Interviewer: The target is an HTH arsR-type domain-containing protein from Companilactobacillus, with this sequence: MTIEQTVKVHRALGDITRFKIVLHLQNGRSLCPSDLSHELNEIPASTLSHHLKVLIDCGLLIREKSGTYIDYSLNFKIAEKFLTKIEIGD

The starting binder is a nanobody: QVQLQESGGGLVQAGGSLRLSCAASGTDFKNNIMGWYRQAPGKQREWVAGIDTYDGTAYADFVKGRFTISRDNAKNTVFLQMNSLKPEDTAVYYCNRNRSRSRPEYDPWGKGTQVTVSS

Where do they meet?

Designer: The binder's CDR3 runs along a target loop at Ser30, reaching Asp35 on a helix and Tyr69 and Asp71 on a strand. CDR1 and CDR2 gather around the target's Phe76 and Ile62. Numbering is sequential along each chain, with no antibody scheme. All structures and outcomes here come from computed predictions of the interface, not measurements. Each candidate is made from the parent, the best design so far, and only an improvement replaces it.

Interviewer: Binder Asn98, in CDR3, shares a backbone hydrogen bond with target Ser30. True or false: N98D weakens binding.

Designer: True, binding is predicted to weaken. The candidate cannot be placed reliably on the target, so its contacts are unknown. A negative charge may be unwelcome against this loop.

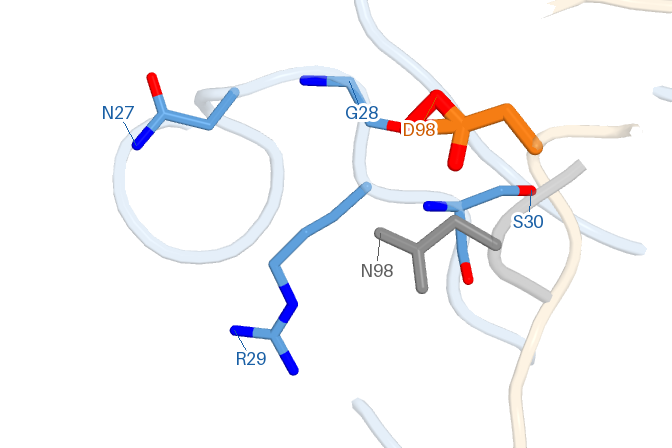
N98D beside target Asn27 to Ser30, with the old side chain gray, the new one orange and target residues blue. The close-ups each come from a single predicted structure, whose polar contacts are dashed; a bond that most other predictions lack is treated as absent in the text.

Interviewer: Binder Ile33, in CDR1, rests against target Gly28, Ser73 and Phe76. Is I33T favourable or unfavourable?

Designer: Favourable in the prediction, so it joins the parent. Thr33 still touches Phe76 and hydrogen-bonds to target Glu64 and Ser73. Threonine probably suits this partly polar spot by offering both a methyl group and a hydroxyl.

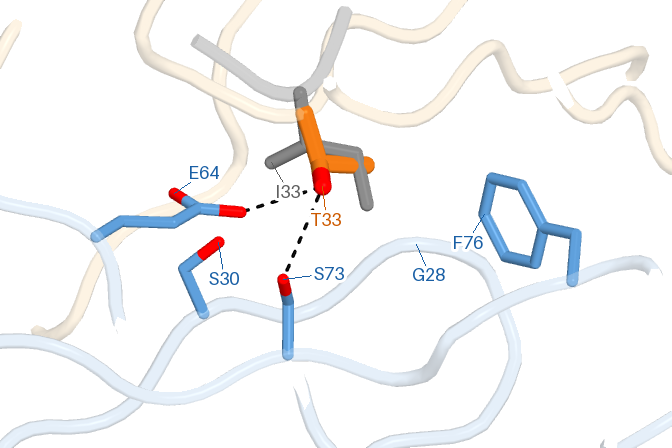
I33T with target Gly28, Glu64, Ser73 and Phe76.

Interviewer: Binder Asp52, in CDR2, touches target Ile62 and Phe76 and hydrogen-bonds to the latter's backbone. Does D52V do anything to binding?

Designer: Yes, it greatly weakens predicted binding, and no dependable pose emerges. Valine's side chain cannot accept that hydrogen bond, which may be the reason.

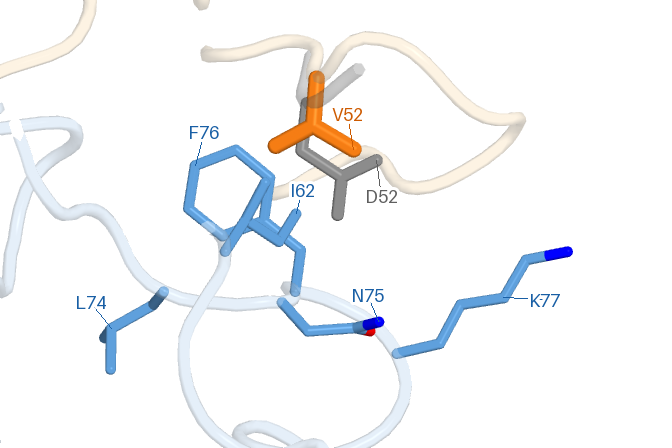
D52V laid onto the parent's pose, with target Ile62 and Leu74 to Lys77.

Interviewer: Binder Ser100, in CDR3, hydrogen-bonds to target Asp35 and pairs backbones with target Ser30. Does S100N improve on the parent?

Designer: No, modelled binding declines. Asn100 gives up both bonds, instead touching target Cys32 and bonding to Asp71, while binder Arg99 loses a bond to target Ser66. The amide may draw CDR3 into a poorer arrangement.

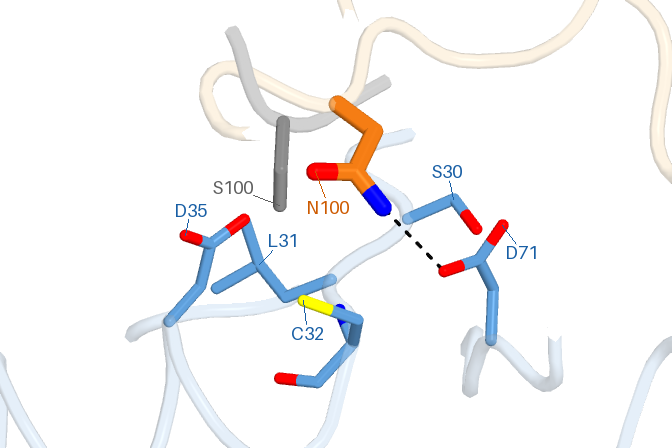
S100N with target Ser30, Cys32, Asp35 and Asp71.

Interviewer: In the parent, binder Asn98 touches target Arg29 as well as bonding to Ser30. Can N98L be regarded as beneficial?

Designer: Yes, it is predicted to help, and it is carried forward. Leu98 lies against target Gly28 and Ser30. Some polar links disappear, including binder Arg99's salt bridge to target Asp71, so nonpolar packing on this loop seems to outweigh them.

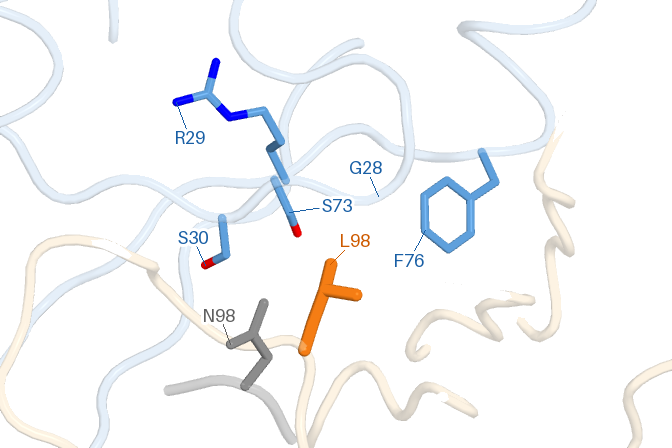
N98L with target Gly28, Arg29 and Ser30, the old binder laid onto the new pose.

Interviewer: Binder Gly56, in CDR2, only grazes target Phe76 and Lys77. What would you expect from G56D?

Designer: Expect much weaker binding. Asp56 touches Lys77 without forming a salt bridge. Elsewhere, binder Arg101 pairs with target Glu39 but also nears the like charge of target Arg29. Glycine may allow a backbone shape that aspartate strains.

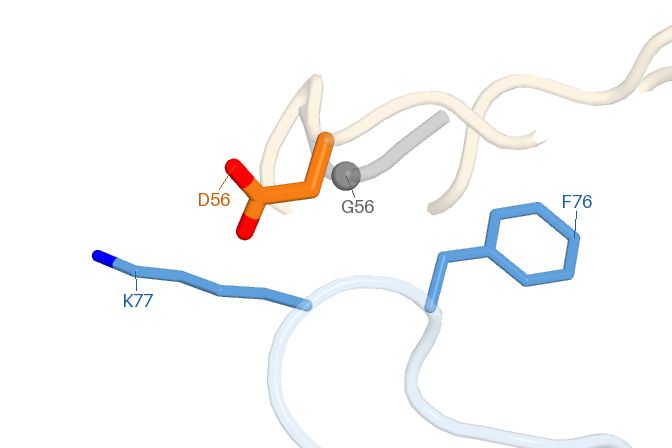
G56D with target Phe76 and Lys77.

Interviewer: Binder Arg103, in CDR3, leans on target Cys32 and Tyr69 and forms a salt bridge with Asp71. True or false: R103F weakens binding.

Designer: True, according to the prediction. Phe103 finds no lasting contact. An aromatic ring apparently cannot stand in for a long, positive side chain that reaches the acid.

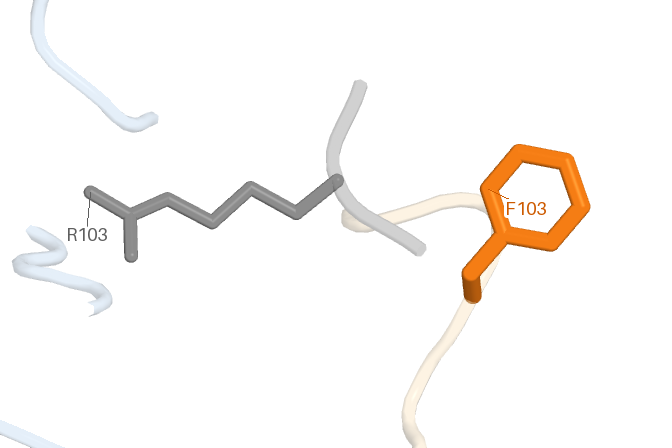
R103F, the old binder laid onto the new pose, with no target residue near enough to draw.

Interviewer: Binder Ala58, in CDR2, sits against target Phe76. State whether A58M is favourable or unfavourable.

Designer: Strongly unfavourable, as modelled. Met58 keeps Phe76 and adds target Leu74, while binder Tyr54 gains target Asn75. Those extra contacts don't explain the drop, though methionine may crowd a space that fits alanine.

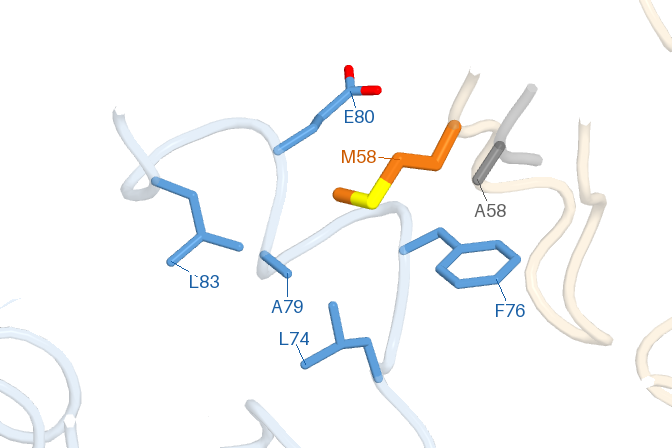
A58M with target Leu74, Phe76, Ala79, Glu80 and Leu83.

Interviewer: Binder Ser100 now bonds to target Asp35 and the backbone of Ser30. Does S100Y do anything at all?

Designer: Not really. It looks neutral in the prediction, so serine stays. Tyr100 lies on target Arg29 and Leu31, and that packing may repay the lost hydrogen bonds in a way asparagine's contacts do not.

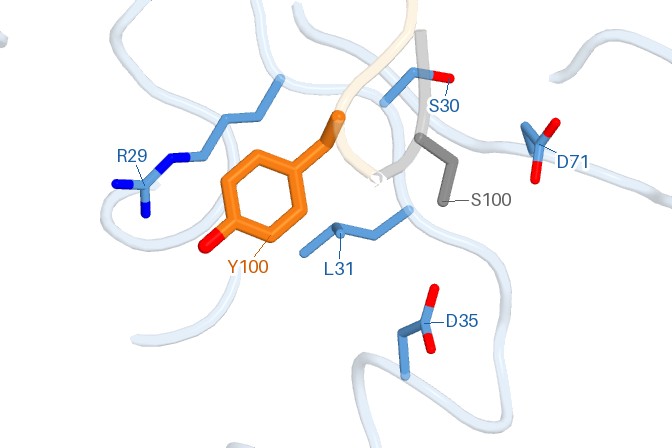
S100Y with target Arg29, Ser30, Leu31 and Asp35.

Interviewer: Binder Arg97, in CDR3, hydrogen-bonds to target Ser66. Compared with the parent, does R97Q bind better?

Designer: No, computed binding falls sharply. Gln97 has no steady partner on the target. Glutamine can form hydrogen bonds too, so arginine's reach or charge probably matters.

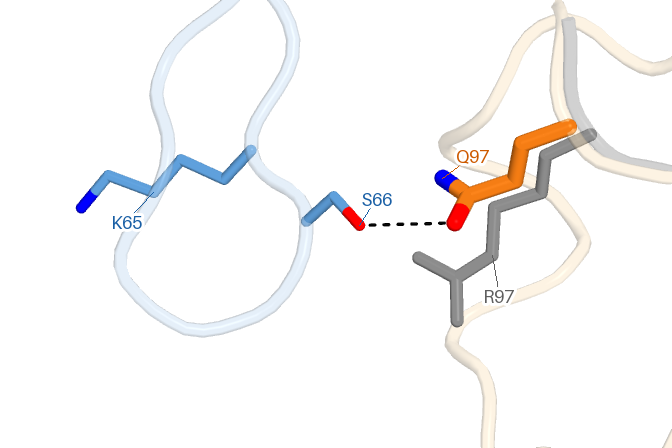
R97Q with target Lys65 and Ser66.

Interviewer: Binder Asn32, in CDR1, just brushes target Glu64, and binder Ser102, in CDR3, bonds to target Asp35. Are N32L and S102P together beneficial?

Designer: Yes, predicted binding improves, and both enter the parent. Leu32 still only brushes Glu64, and Pro102 has no stable contact. Binder Arg97, however, trades its hydrogen bond to target Ser66 for packing there, a salt bridge with Glu64 and a bond to the Lys65 backbone. The benefit may come through loop shape, but neither mutation can be credited alone.

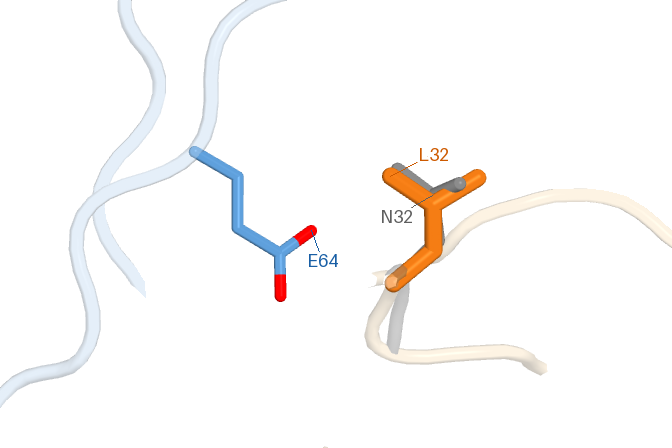
N32L with target Glu64.

Interviewer: Binder Arg97 now holds those three target residues, and binder Ser100 bonds to the backbone of target Ser30. What would you expect from R97K with S100Y?

Designer: Expect far weaker binding. Lys97 still touches target Ser66 but leaves Glu64 and Lys65 to pair with Asp71. Tyr100 rests on target Arg29 and Leu31 and keeps the backbone pairing. Since S100Y is neutral on an earlier parent, suspicion falls on lysine, which lacks arginine's broad, multiply bonding tip.

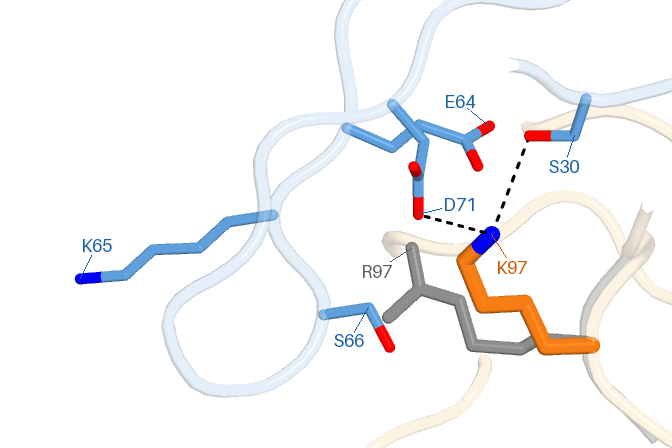
R97K with target Glu64, Lys65, Ser66 and Asp71.

Interviewer: Binder Ala58 touches target Phe76, while binder Leu98 covers target Gly28 and Ser30 and bonds to Ser30 through its backbone. True or false: A58T with L98P weakens binding.

Designer: True, and the predicted loss is large. Thr58 keeps Phe76 and Pro98 stays on the loop, but binder Arg97 lets go of target Lys65 and Ser66 while gaining Asp71. Proline may distort CDR3, or threonine may be too bulky. This candidate cannot separate the two.

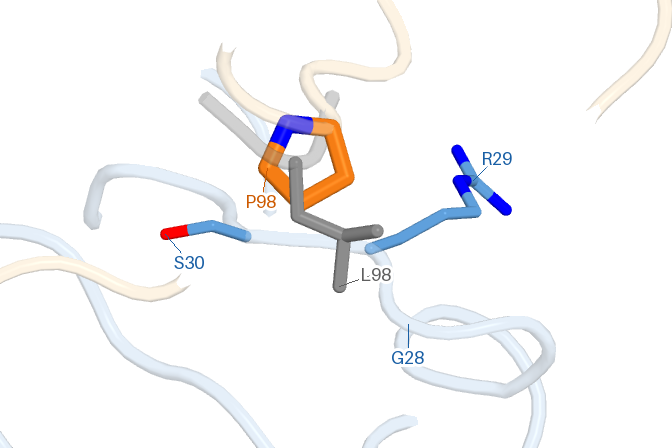
L98P with target Gly28, Arg29 and Ser30, the old binder laid onto the new pose.

Interviewer: Binder Thr33 hydrogen-bonds to target Glu64 and touches Phe76. Is T33A favourable or unfavourable?

Designer: Very unfavourable in the prediction. The binder adopts a different pose, with Ala33 against target Gly28 and Arg29. Both alanine and isoleucine lack threonine's hydroxyl, which suggests that its bond to Glu64 helps seat the binder.

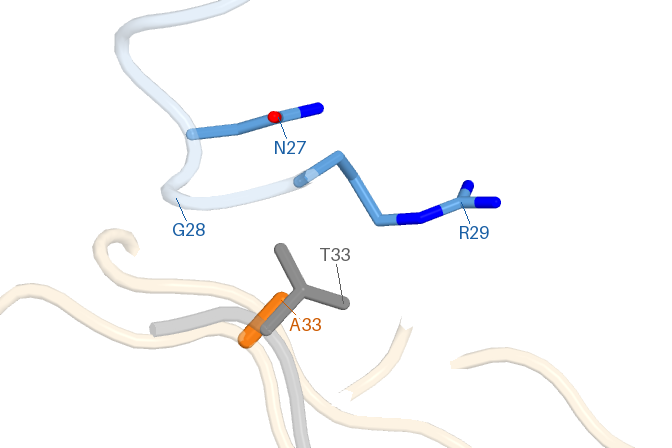
T33A with target Asn27, Gly28 and Arg29, the old binder laid onto the new pose.

Interviewer: Binder Arg103 still lies on target Tyr69 and pairs with Asp71. Does R103G affect binding?

Designer: Yes, it weakens modelled binding. Gly103 makes no consistent contact, and binder Arg97 loses its salt bridge to target Glu64. With phenylalanine also falling short, arginine's pairing with Asp71 seems to help anchor CDR3.

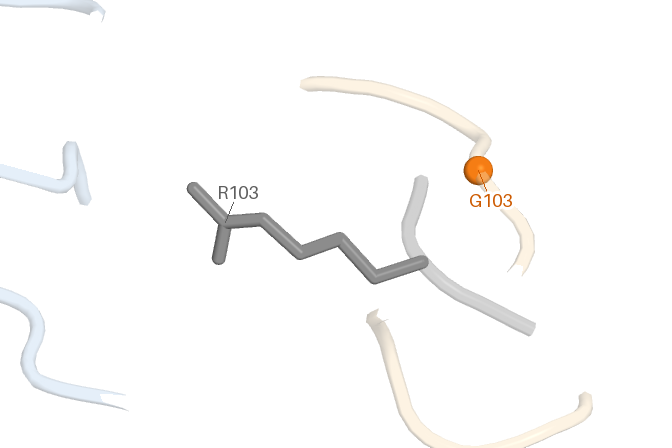
R103G, the old binder laid onto the new pose, with no target residue close enough to show.

Interviewer: Binder Asp52 meets target Ile62 and Phe76, and binder Leu98 meets target Gly28 and Ser30. Does D52N with L98P improve on the parent?

Designer: No, predicted binding declines steeply. Asn52 keeps aspartate's contacts and adds a bond to the backbone of target Leu74, whereas Pro98 has no steady hold. Both candidates containing Pro98 fare badly, making proline a suspect, but neither isolates it, and losing the charge of Asp52 could also matter.

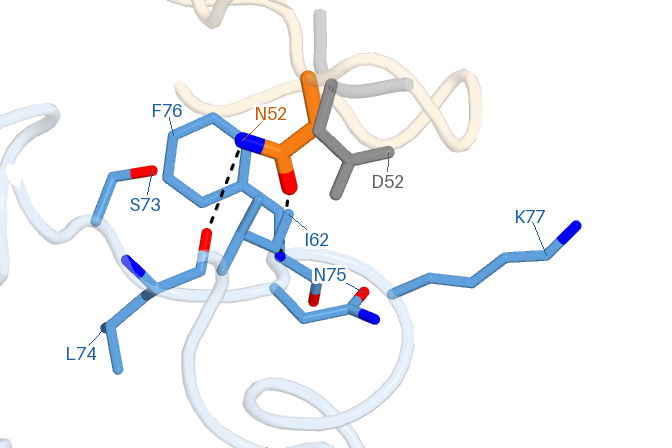
D52N with target Ile62, Leu74 and Phe76.

Interviewer: Binder Asp107, in CDR3, hydrogen-bonds to target Ser66. Can D107E be regarded as beneficial?

Designer: No, it is predicted to be inconsequential, so aspartate stays. Glu107 makes the same bond, suggesting that either length of acid fits.

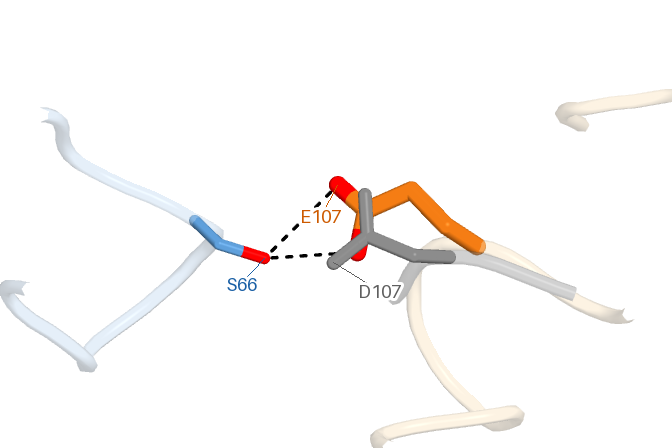
D107E with target Ser66.

Interviewer: Which design is best overall?

Designer: The one carrying N32L, I33T, N98L and S102P. It is predicted to bind far better than the start, with a confidently modelled interface. Its sequence is: QVQLQESGGGLVQAGGSLRLSCAASGTDFKNLTMGWYRQAPGKQREWVAGIDTYDGTAYADFVKGRFTISRDNAKNTVFLQMNSLKPEDTAVYYCNRLRSRPRPEYDPWGKGTQVTVSS

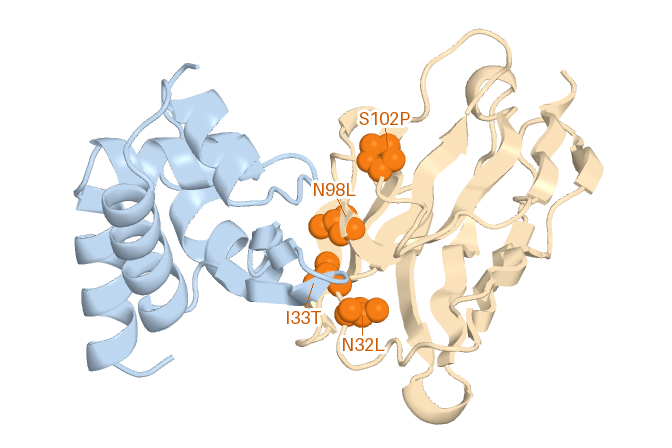
The final complex, with the target pale blue, the binder pale orange and side chains that differ from the start as orange spheres.

Interviewer: What does this target want from a binder?

Designer: Along the target's strands, the predictions favour polar partners: binder Thr33 and Arg97 for target Glu64, and binder Arg103 for target Asp71 and Tyr69. Either acid at binder position 107 serves target Ser66. On the target loop at Gly28 and Ser30, they favour the binder's nonpolar Leu98 alongside backbone hydrogen bonds, with serine or tyrosine at position 100. Near target Phe76, they favour keeping the binder's hydrogen-bonding Asp52 and its small Gly56 and Ala58. Binder Trp47, Tyr54 and Tyr106 add aromatic packing, though no candidate tests them.

The predictions argue against replacing either of those binder arginines, removing the hydroxyl at 33, or placing valine at 52, aspartate at 56 or 98, methionine at 58 or asparagine at 100. Proline at 98 looks risky too, although it appears only alongside other mutations.